Researcher: The target is transcription elongation factor GreAB from a Bacillota bacterium, possibly just one domain of it.

Target sequence: MGRGPKNMGKYVLSEPIYENLLQQLVSIEEQKEQQINNFLCTSPRERDECIQILKKYLNCLDQILRTAERNNTAQDEMPFVTVDSYVQLYDYETATIDEFRVISPFNEQVEFNDISFLSPLGKELLMKKVDEEVIVKAPGGTFRYRIESIRM

Starting minibinder: NEEEEEEEEEEEEEELREEAKRNAEIALIYEIMEEIEELAEYFADSEDPEDQELYRELMRYLKIIAVSKDKKIAEKLLKKARDLVKEHKEKKEE

Predicted structure:
């Protein structure tokens, strides 16, 4: 719970990934106040969760961008799960790979593999790295995954 | 102070209405999952490879709905589930 940005370590980022994360930070900062105020017609509890998740996420992005090295030889894969990233998950129960896109809860149009960072799975995935395991308690049982890949 | 009390009561009423809407959405999601489970159950013990493939796809839909808890996704997947089962049964009848 008390994990802060200093546990993220130093990243080496390609220029496209650095620019993607920077644009994401700027875009979310510019829009978050209005989006939170306009979107949260469902419940105060979900609004508060959204605010806390965004605050932690933005703090992590800021820390990473301030400390990262940038070079052309860095890998093209995403270093951790971000908003709008596609994540392949190994499901231990079925021994299959599932793919989801983690999205903002503010999206009005969703595809069937889209999950918001407020959903049971999305909360566990945001900011996680390849090879980390996540456990999700949801309707229908407990789901156990390992992150296999993260891409834009 | 009477105006403050009226504002607090209006806020509490609005919070209760929003929570009831969310609870209704969750209930609908569970009903959708139950329908997909019923569709899948017909094929659960079949030895036919085509039935087994359909079963796995329907179970995948249930997983997506469960981990997303999103009404829009659940509704889209219910429609897909119904269409897949209908198409599957029509192929078997040819």
């Amino acid at each position: 719970m008390g994990r802060g940005p200093k546990n993220m370590g130093k990243y080496v980022l390609s220029e496209p990934i650095y620019e993607n994360l920077l644009q994401q930070l700027v875009s979310i900062e510019e829009q978050k106040e209005q989006q939170i105020n306009n979107f949260l017609c469902t419940s105060p509890r979900e609004r508060d969760e959204c605010i806390q998740i965004l605050k932690k996420y933005l703090n992590c992005l800021d820390q990473i961008l301030r400390t990262a090295e940038r070079n052309n030889t860095a890998q093209d894969e995403m270093p951790f799960v971000t908003v709008d990233s596609y994540v392949q998950l190994y499901d231990y129960e079925t021994a299959t790979i599932d793919e989801f896109r983690v999205i903002s809860p503010f999206n009005e149009q969703v595809e069937f593999n889209d999950i918001s960072f407020l959903s049971p799975l999305g909360k566990e995935l945001l900011m996680k790295k390849v090879d980390e395991e996540v456990i999700v308690k949801a309707p229908g049982g407990t789901f156990r995954y390992r992150i296999e890949s993260i891409r834009m | 102070n009477e105006e403050e009390e009226e504002e607090e009561e209006e806020e509490e009423e609005e919070e209760l209405r929003e929570e009831a809407k969310r609870n209704a959405e969750i209930a609908l999601i569970y009903e959708i999952m139950e329908e997909i489970e019923e569709l899948a159950e017909y094929f659960a013990d079949s030895e036919d490879p085509e039935d087994q493939e359909l079963y796995r796809e329907l179970m995948r839909y249930l997983k997506i709905i469960a981990v997303s808890k999103d009404k829009k996704i659940a509704e889209k997947l219910l429609k897909k589930a119904r269409d897949l089962v209908k198409e599957h049964k029509e192929k078997k009848e040819e």

All structures and binding changes here are computed predictions, not laboratory measurements.

Is Glu18Asp + Ile64Glu an improvement over the starting binder?

Modeller: No, it is a predicted step backward, with no reliable bound pose. Binder Glu18, in helix 1, only grazes target Cys41, Thr42 and Ser43, while Ile64, in helix 2, rests on target Phe100 and Phe112. A charge against those rings is the likelier problem, though the mutations aren't separated.

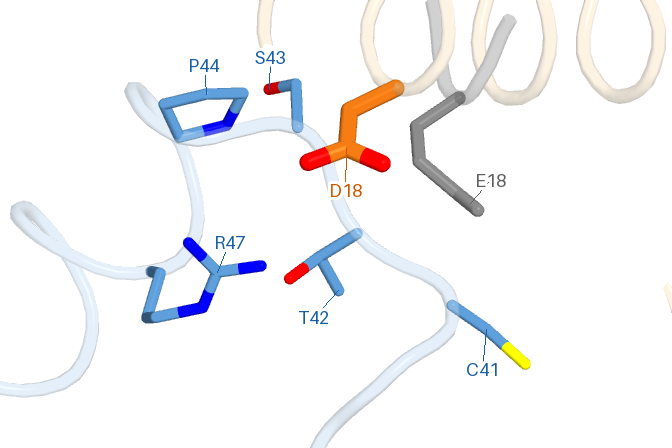
Glu18Asp near target Cys41, Thr42 and Ser43, with the old side chain gray, the new one orange and target residues blue. Here and below, any dashes link polar atoms that lie close in one sampled model; the discussion ignores those that don't recur across predictions.

Researcher: Would Glu15Asp make the binder lose grip?

Modeller: No, its predicted grip tightens. Glu15, in helix 1, hardly reaches target Pro44, whereas aspartate packs against it. The shorter side chain may fit more snugly while keeping the charge. This becomes the running best.

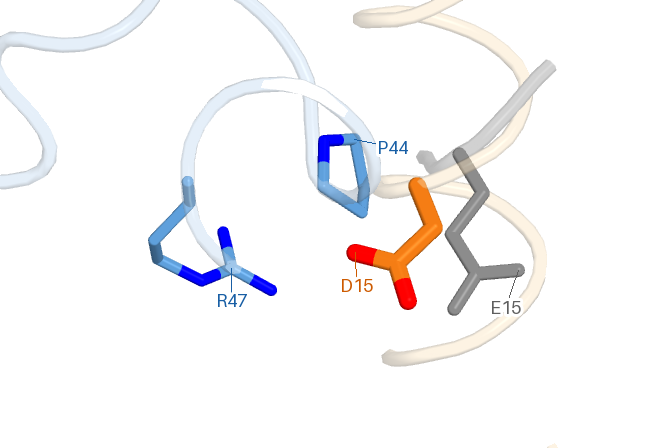
Glu15Asp with target Pro44 and Arg47.

Researcher: Would Glu19Asp + Ala66Phe be a step backward?

Modeller: Yes, predicted binding worsens greatly, and no convincing pose emerges. In the running best, Glu19 in helix 1 touches target Ser43 and forms a salt bridge with Arg45, while Ala66 in helix 2 lies against target Phe143. Either a shorter acid or a bulky ring could upset the fit.

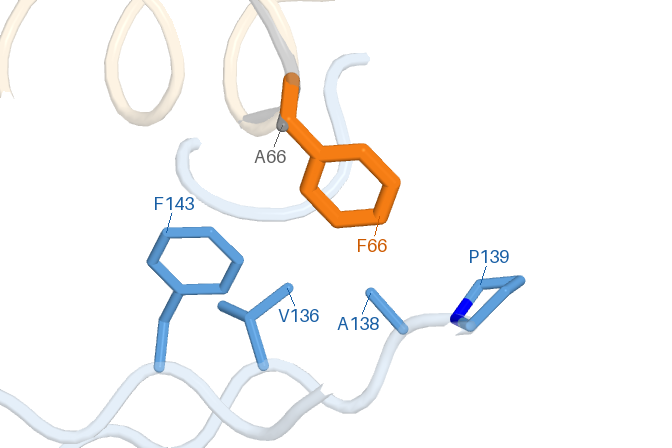
Ala66Phe with target Ala138, Pro139 and Phe143.

Researcher: After Glu14Val + Lys63Arg + Ile64Met, does the binder attach better?

Modeller: Yes, it is predicted to, and all three carry forward. Position 14, in helix 1, has no steady contact either way. In helix 2, Arg63 keeps lysine's salt bridge to target Asp91 and packing on Phe143, and adds Thr94. It gives up target Asp98, which binder Arg60 now pairs with. Flexible, hydrophobic Met64 keeps target Phe100 and Phe112 and also reaches Asn113. The credit belongs to the set.

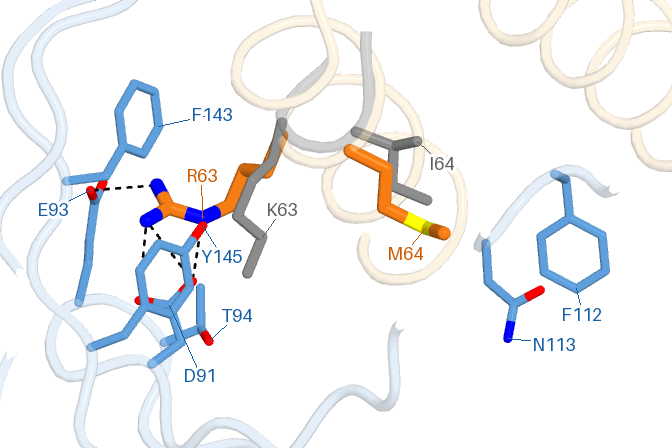
Lys63Arg and Ile64Met with target Asp91, Thr94, Phe112, Asn113 and Phe143.

Researcher: Judge Arg22Asn + Val67Ile + Ser68Ala: does binding drop?

Modeller: Yes, it drops sharply in the prediction, leaving no trustworthy pose. Asparagine cannot reproduce the salt bridge from Arg22, in helix 1, to target Glu46. In helix 2, Val67 packs on target Leu121 and Phe143 and shares a backbone hydrogen bond with Leu121, while Ser68 touches target Ile115. Lost charge, crowding by isoleucine or the missing hydroxyl could each contribute.

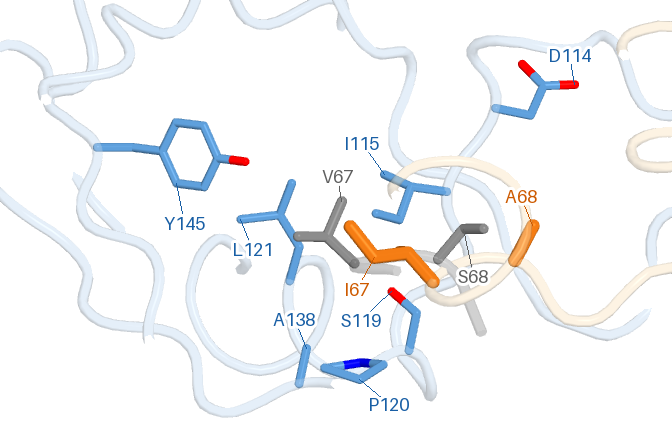
Val67Ile and Ser68Ala, laid onto the earlier pose, near target Ile115, Pro120 and Leu121.

Researcher: Is Glu19Asp alone an improvement over the running best?

Modeller: No, it is predicted to be on par, so Glu19 stays. In this background the glutamate has no steady partner, while aspartate touches target Pro44 and pairs with Arg45. Those new contacts bring no evident gain.

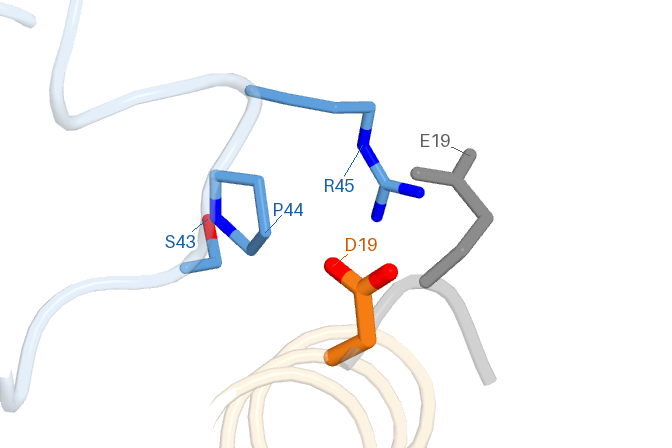
Glu19Asp with target Ser43, Pro44 and Arg45.

Researcher: Would Ala66Phe alone loosen the grip?

Modeller: Yes, the predicted grip loosens greatly, and the binder finds no dependable pose. Alanine's methyl group sits against target Pro139 and Phe143. I infer that a phenyl ring is hard to accommodate where the chains come so close.

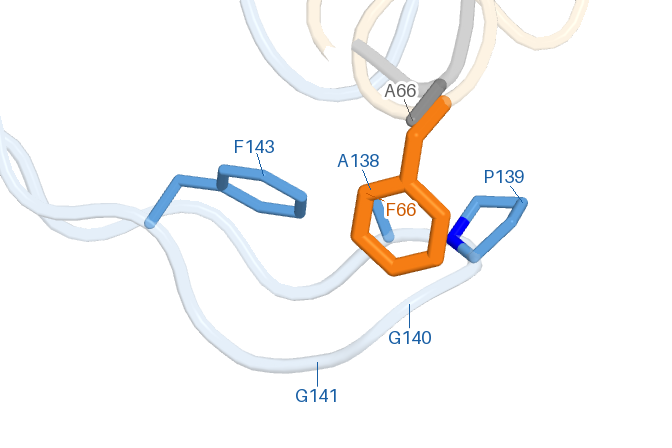
Ala66Phe, laid onto the earlier pose, near target Pro139, Gly140 and Phe143.

Researcher: Would Arg60Glu + Lys72Tyr set the binder back?

Modeller: Yes, modelled binding is far worse, with no clear placement. Arg60, in helix 2, packs against target Asp98 and pairs with its charge, so glutamate plausibly turns attraction into repulsion. Lys72, in helix 3, lies on target Val110, and its replacement may also hurt.

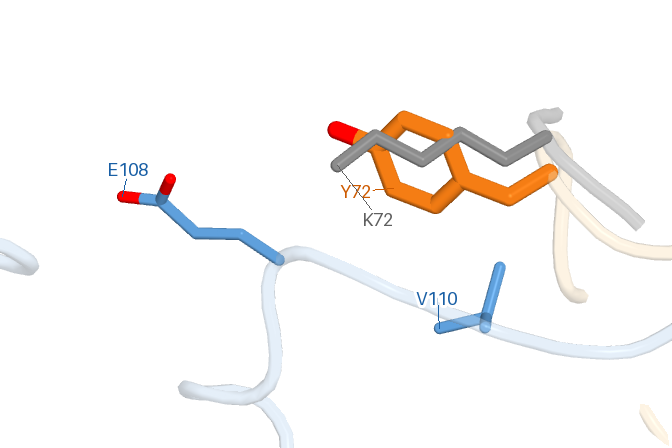
Lys72Tyr, laid onto the earlier pose, beside target Glu108 and Val110.

Researcher: Does the binder attach better with Met33Tyr + Arg60Tyr + Lys72His?

Modeller: No, it is predicted to attach far less well, and its pose is uncertain. Rings replace three flexible side chains: Met33 of helix 1 on target Pro139, Arg60 on target Asp98, and Lys72 on target Val110. Tyrosine cannot supply Arg60's salt bridge, but the blame can't be divided.

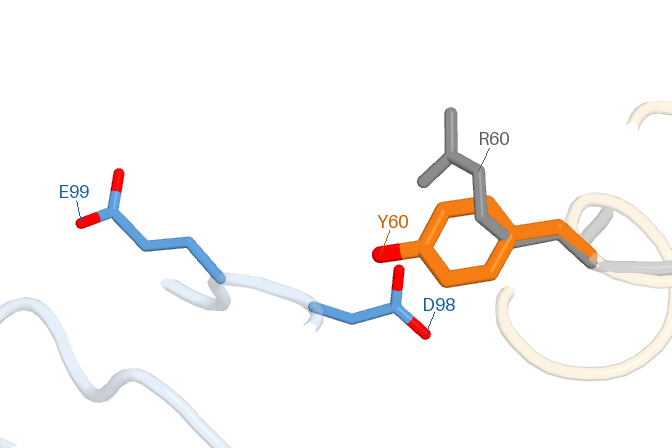
Arg60Tyr, laid onto the earlier pose, beside target Asp98 and Glu99.

Researcher: Does binding drop with Tyr30His?

Modeller: Yes, predicted binding falls steeply. Tyr30, in helix 1, packs on target Pro139, whereas histidine holds no steady contact. Binder Arg22 also loses its packing on target Glu46. Aromatic rings pair well with proline, and the smaller, more polar histidine seems a poor substitute here.

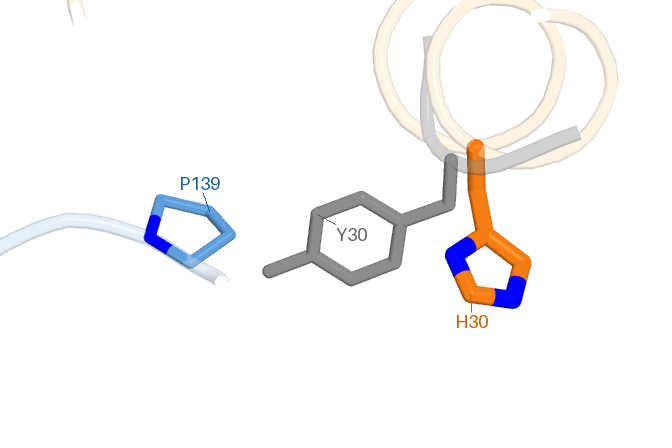
Tyr30His beside target Pro139.

Researcher: Is Glu18Pro an improvement?

Modeller: No, the prediction is about level, so Glu18 stays. Proline touches target Thr42 just as glutamate does, while binder Met33 slips off target Pro139. Position 18 apparently doesn't need its charge, and even proline, usually awkward in a helix, is tolerated.

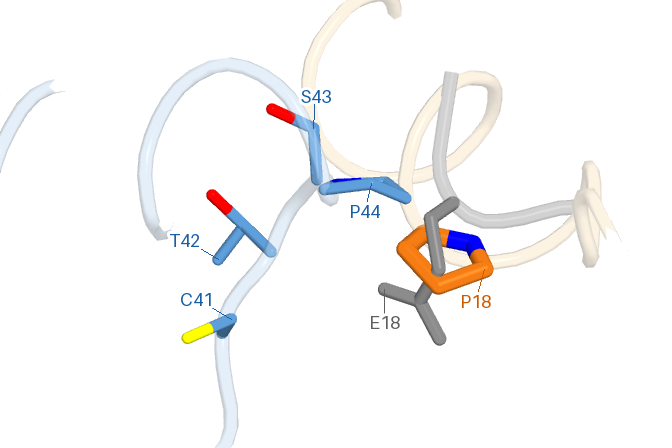
Glu18Pro near target Cys41, Thr42 and Ser43.

Researcher: Would Glu18Asp + Arg60Glu + Ile73Val cost the binder its grip?

Modeller: Yes, the computed grip is much looser, without a credible pose. The mutations shorten Glu18, which touches target Thr42, reverse the charge facing target Asp98, and trim Ile73, which packs from helix 3 onto target Phe112. Charge reversal is again a suspect, though not isolated.

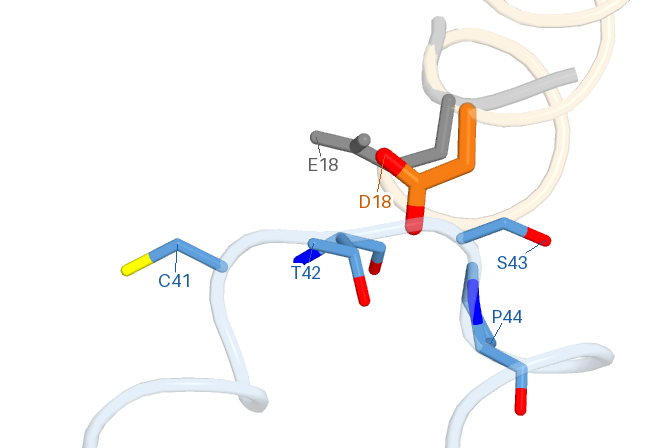
Glu18Asp, laid onto the earlier pose, near target Cys41, Thr42 and Ser43.

Researcher: Would Tyr30Asp + Arg60Phe + Arg63Ile be a step backward?

Modeller: Yes, a large predicted one, with no settled pose. The binder gives up its ring on target Pro139 and the arginines that pair with target Asp98 and Asp91. Hydrophobic replacements cannot balance those acids, and losing Tyr30 is already costly alone.

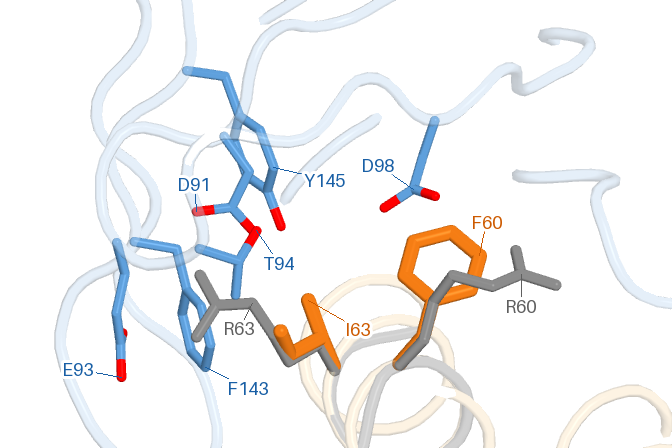
Arg63Ile and Arg60Phe, laid onto the earlier pose, near target Asp91, Thr94, Asp98 and Phe143.

Researcher: After Lys69Asn + Lys80Met, does the binder attach better?

Modeller: Yes, predicted attachment improves, making this the running best. Asn69, in the loop between helices 2 and 3, keeps lysine's contact with target Pro120. Met80, in helix 3, likewise stays on target Phe112. Binder Ile73 gains target Val110, while Met33 leaves target Pro139. Uncharged methionine may suit the aromatic surface better, but neither mutation is tested alone.

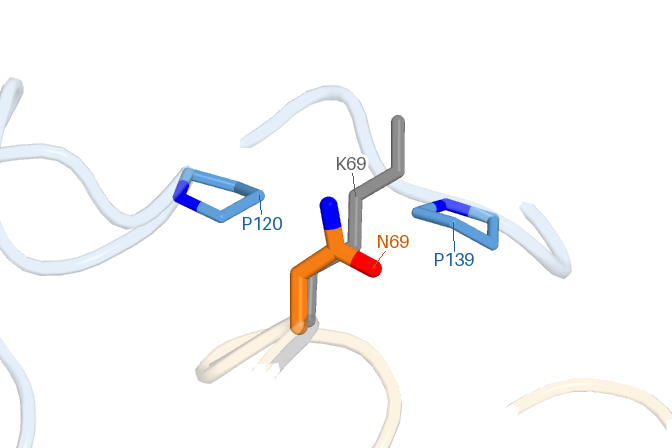
Lys69Asn with target Pro120 and Pro139.

Researcher: Judge Glu34Ala + Ala66Phe + Ser68Ala: does binding drop?

Modeller: Yes, it drops heavily in the prediction. Position 34, in helix 1, has no steady partner before or after, and position 68 only brushes target Asp114, Ile115, Ser119 and Pro120 either way. Phe66 extends beyond target Phe143 to Pro139 and Gly140, and binder Val67 gains target Tyr145. Those added contacts don't explain the loss.

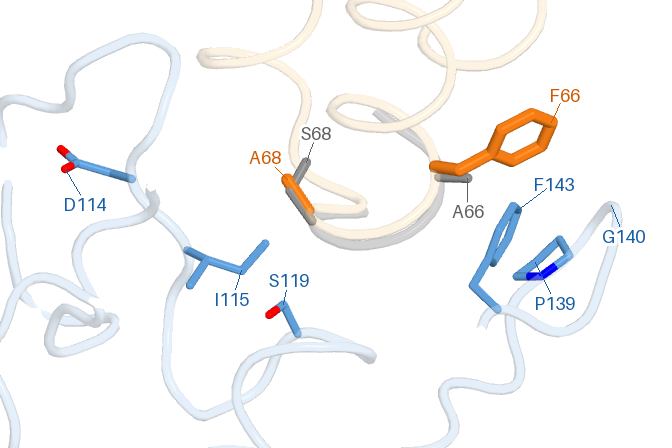
Ala66Phe and Ser68Ala with target Ile115, Ser119, Pro139, Gly140 and Phe143.

Researcher: Is Glu19Asp + Ala66Phe an improvement on this newer background?

Modeller: No, predicted binding is worse. Here Glu19 pairs with target Arg45, while aspartate merely skims Thr42, Ser43 and Pro44. Phe66 again adds target Pro139 and Gly140. Binder Glu18 and Arg22 lose their packing on target Cys41 and Glu46, respectively, so helix 1 may be sitting less well.

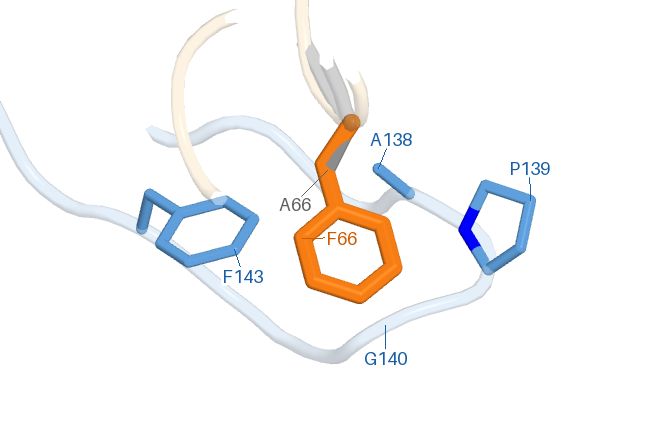
Ala66Phe with target Ala138, Pro139, Gly140 and Phe143.

Researcher: Would Ala66Phe + Ser68Ala loosen the grip?

Modeller: Yes, the modelled grip is far looser. Phe66 meets target Pro139, Gly140 and Phe143, and Ala68 keeps serine's faint contacts. Binder Arg22 stops packing on target Glu46, and Lys72 on target Val110. The large loss evidently doesn't require Glu34Ala.

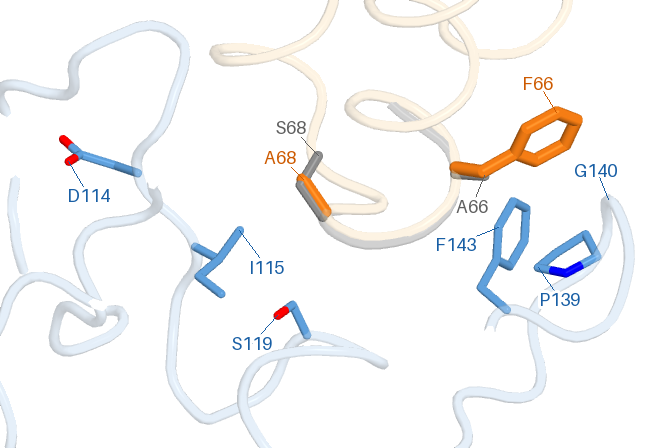
Ala66Phe and Ser68Ala near target Asp114, Ile115, Pro139 and Phe143.

Researcher: Would Ala66Phe by itself be a step backward for the current running best?

Modeller: Yes, predicted binding worsens, so Ala66 stays. The ring keeps target Phe143 and adds Ala138, but binder Arg60 loses its packing on target Asp98. Bulk here probably disturbs the wider fit. The loss is milder than with Ser68Ala included, suggesting that serine helps, although its contacts don't show why.

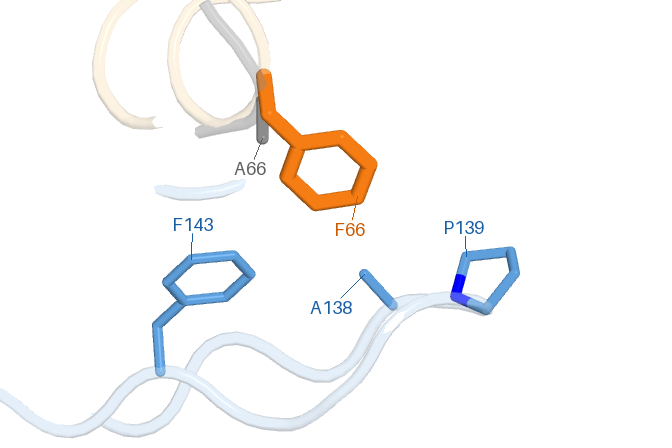
Ala66Phe with target Ala138, Pro139 and Phe143.

Researcher: Which design is best overall?

Modeller: The one with Glu14Val + Glu15Asp + Lys63Arg + Ile64Met + Lys69Asn + Lys80Met. It is predicted to bind far better than the start, with a confidently modelled interface.

Final sequence: NEEEEEEEEEEEEVDLREEAKRNAEIALIYEIMEEIEELAEYFADSEDPEDQELYRELMRYLRMIAVSNDKKIAEKLLKMARDLVKEHKEKKEE

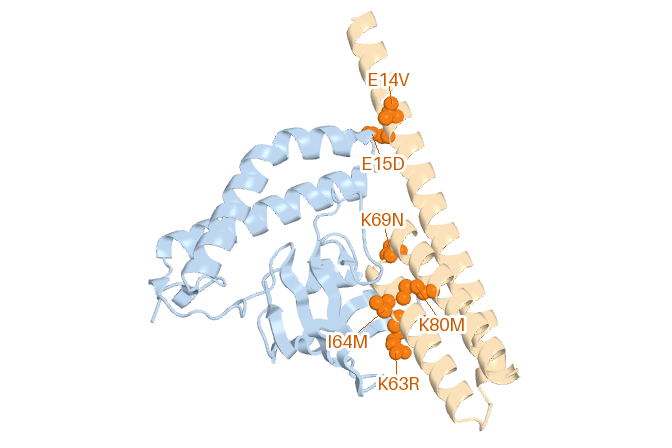
The final complex, with the target pale blue, the binder pale orange and side chains that differ from the start as orange spheres.

Researcher: What does this target want from a binder?

Modeller: The predictions favor a hydrophobic center with matched charges around it. Binder Met64, Ile73, Leu77 and Met80 cover target Phe112, with Met64 also on Phe100. Small Ala66 and Val67 fit against target Phe143, and Val67 hydrogen bonds to the Leu121 backbone. Binder Tyr30 supplies a large ring for target Pro139, Asn69 meets target Pro120, and Lys72 and Lys76 lie along target Val110.

For charges, they favor binder Arg60, Arg63 and Arg22 opposite target Asp98, Asp91 and Glu46, respectively. Short, acidic Asp15 suits target Pro44. Binder positions 18 and 19 look more forgiving, although Glu19 pairs with target Arg45.

The clearest things to avoid are phenylalanine at binder position 66 and histidine at 30, each unfavorable alone. Combined mutations also argue, less directly, against an acid at 64, removing those arginines or replacing Ser68 with alanine.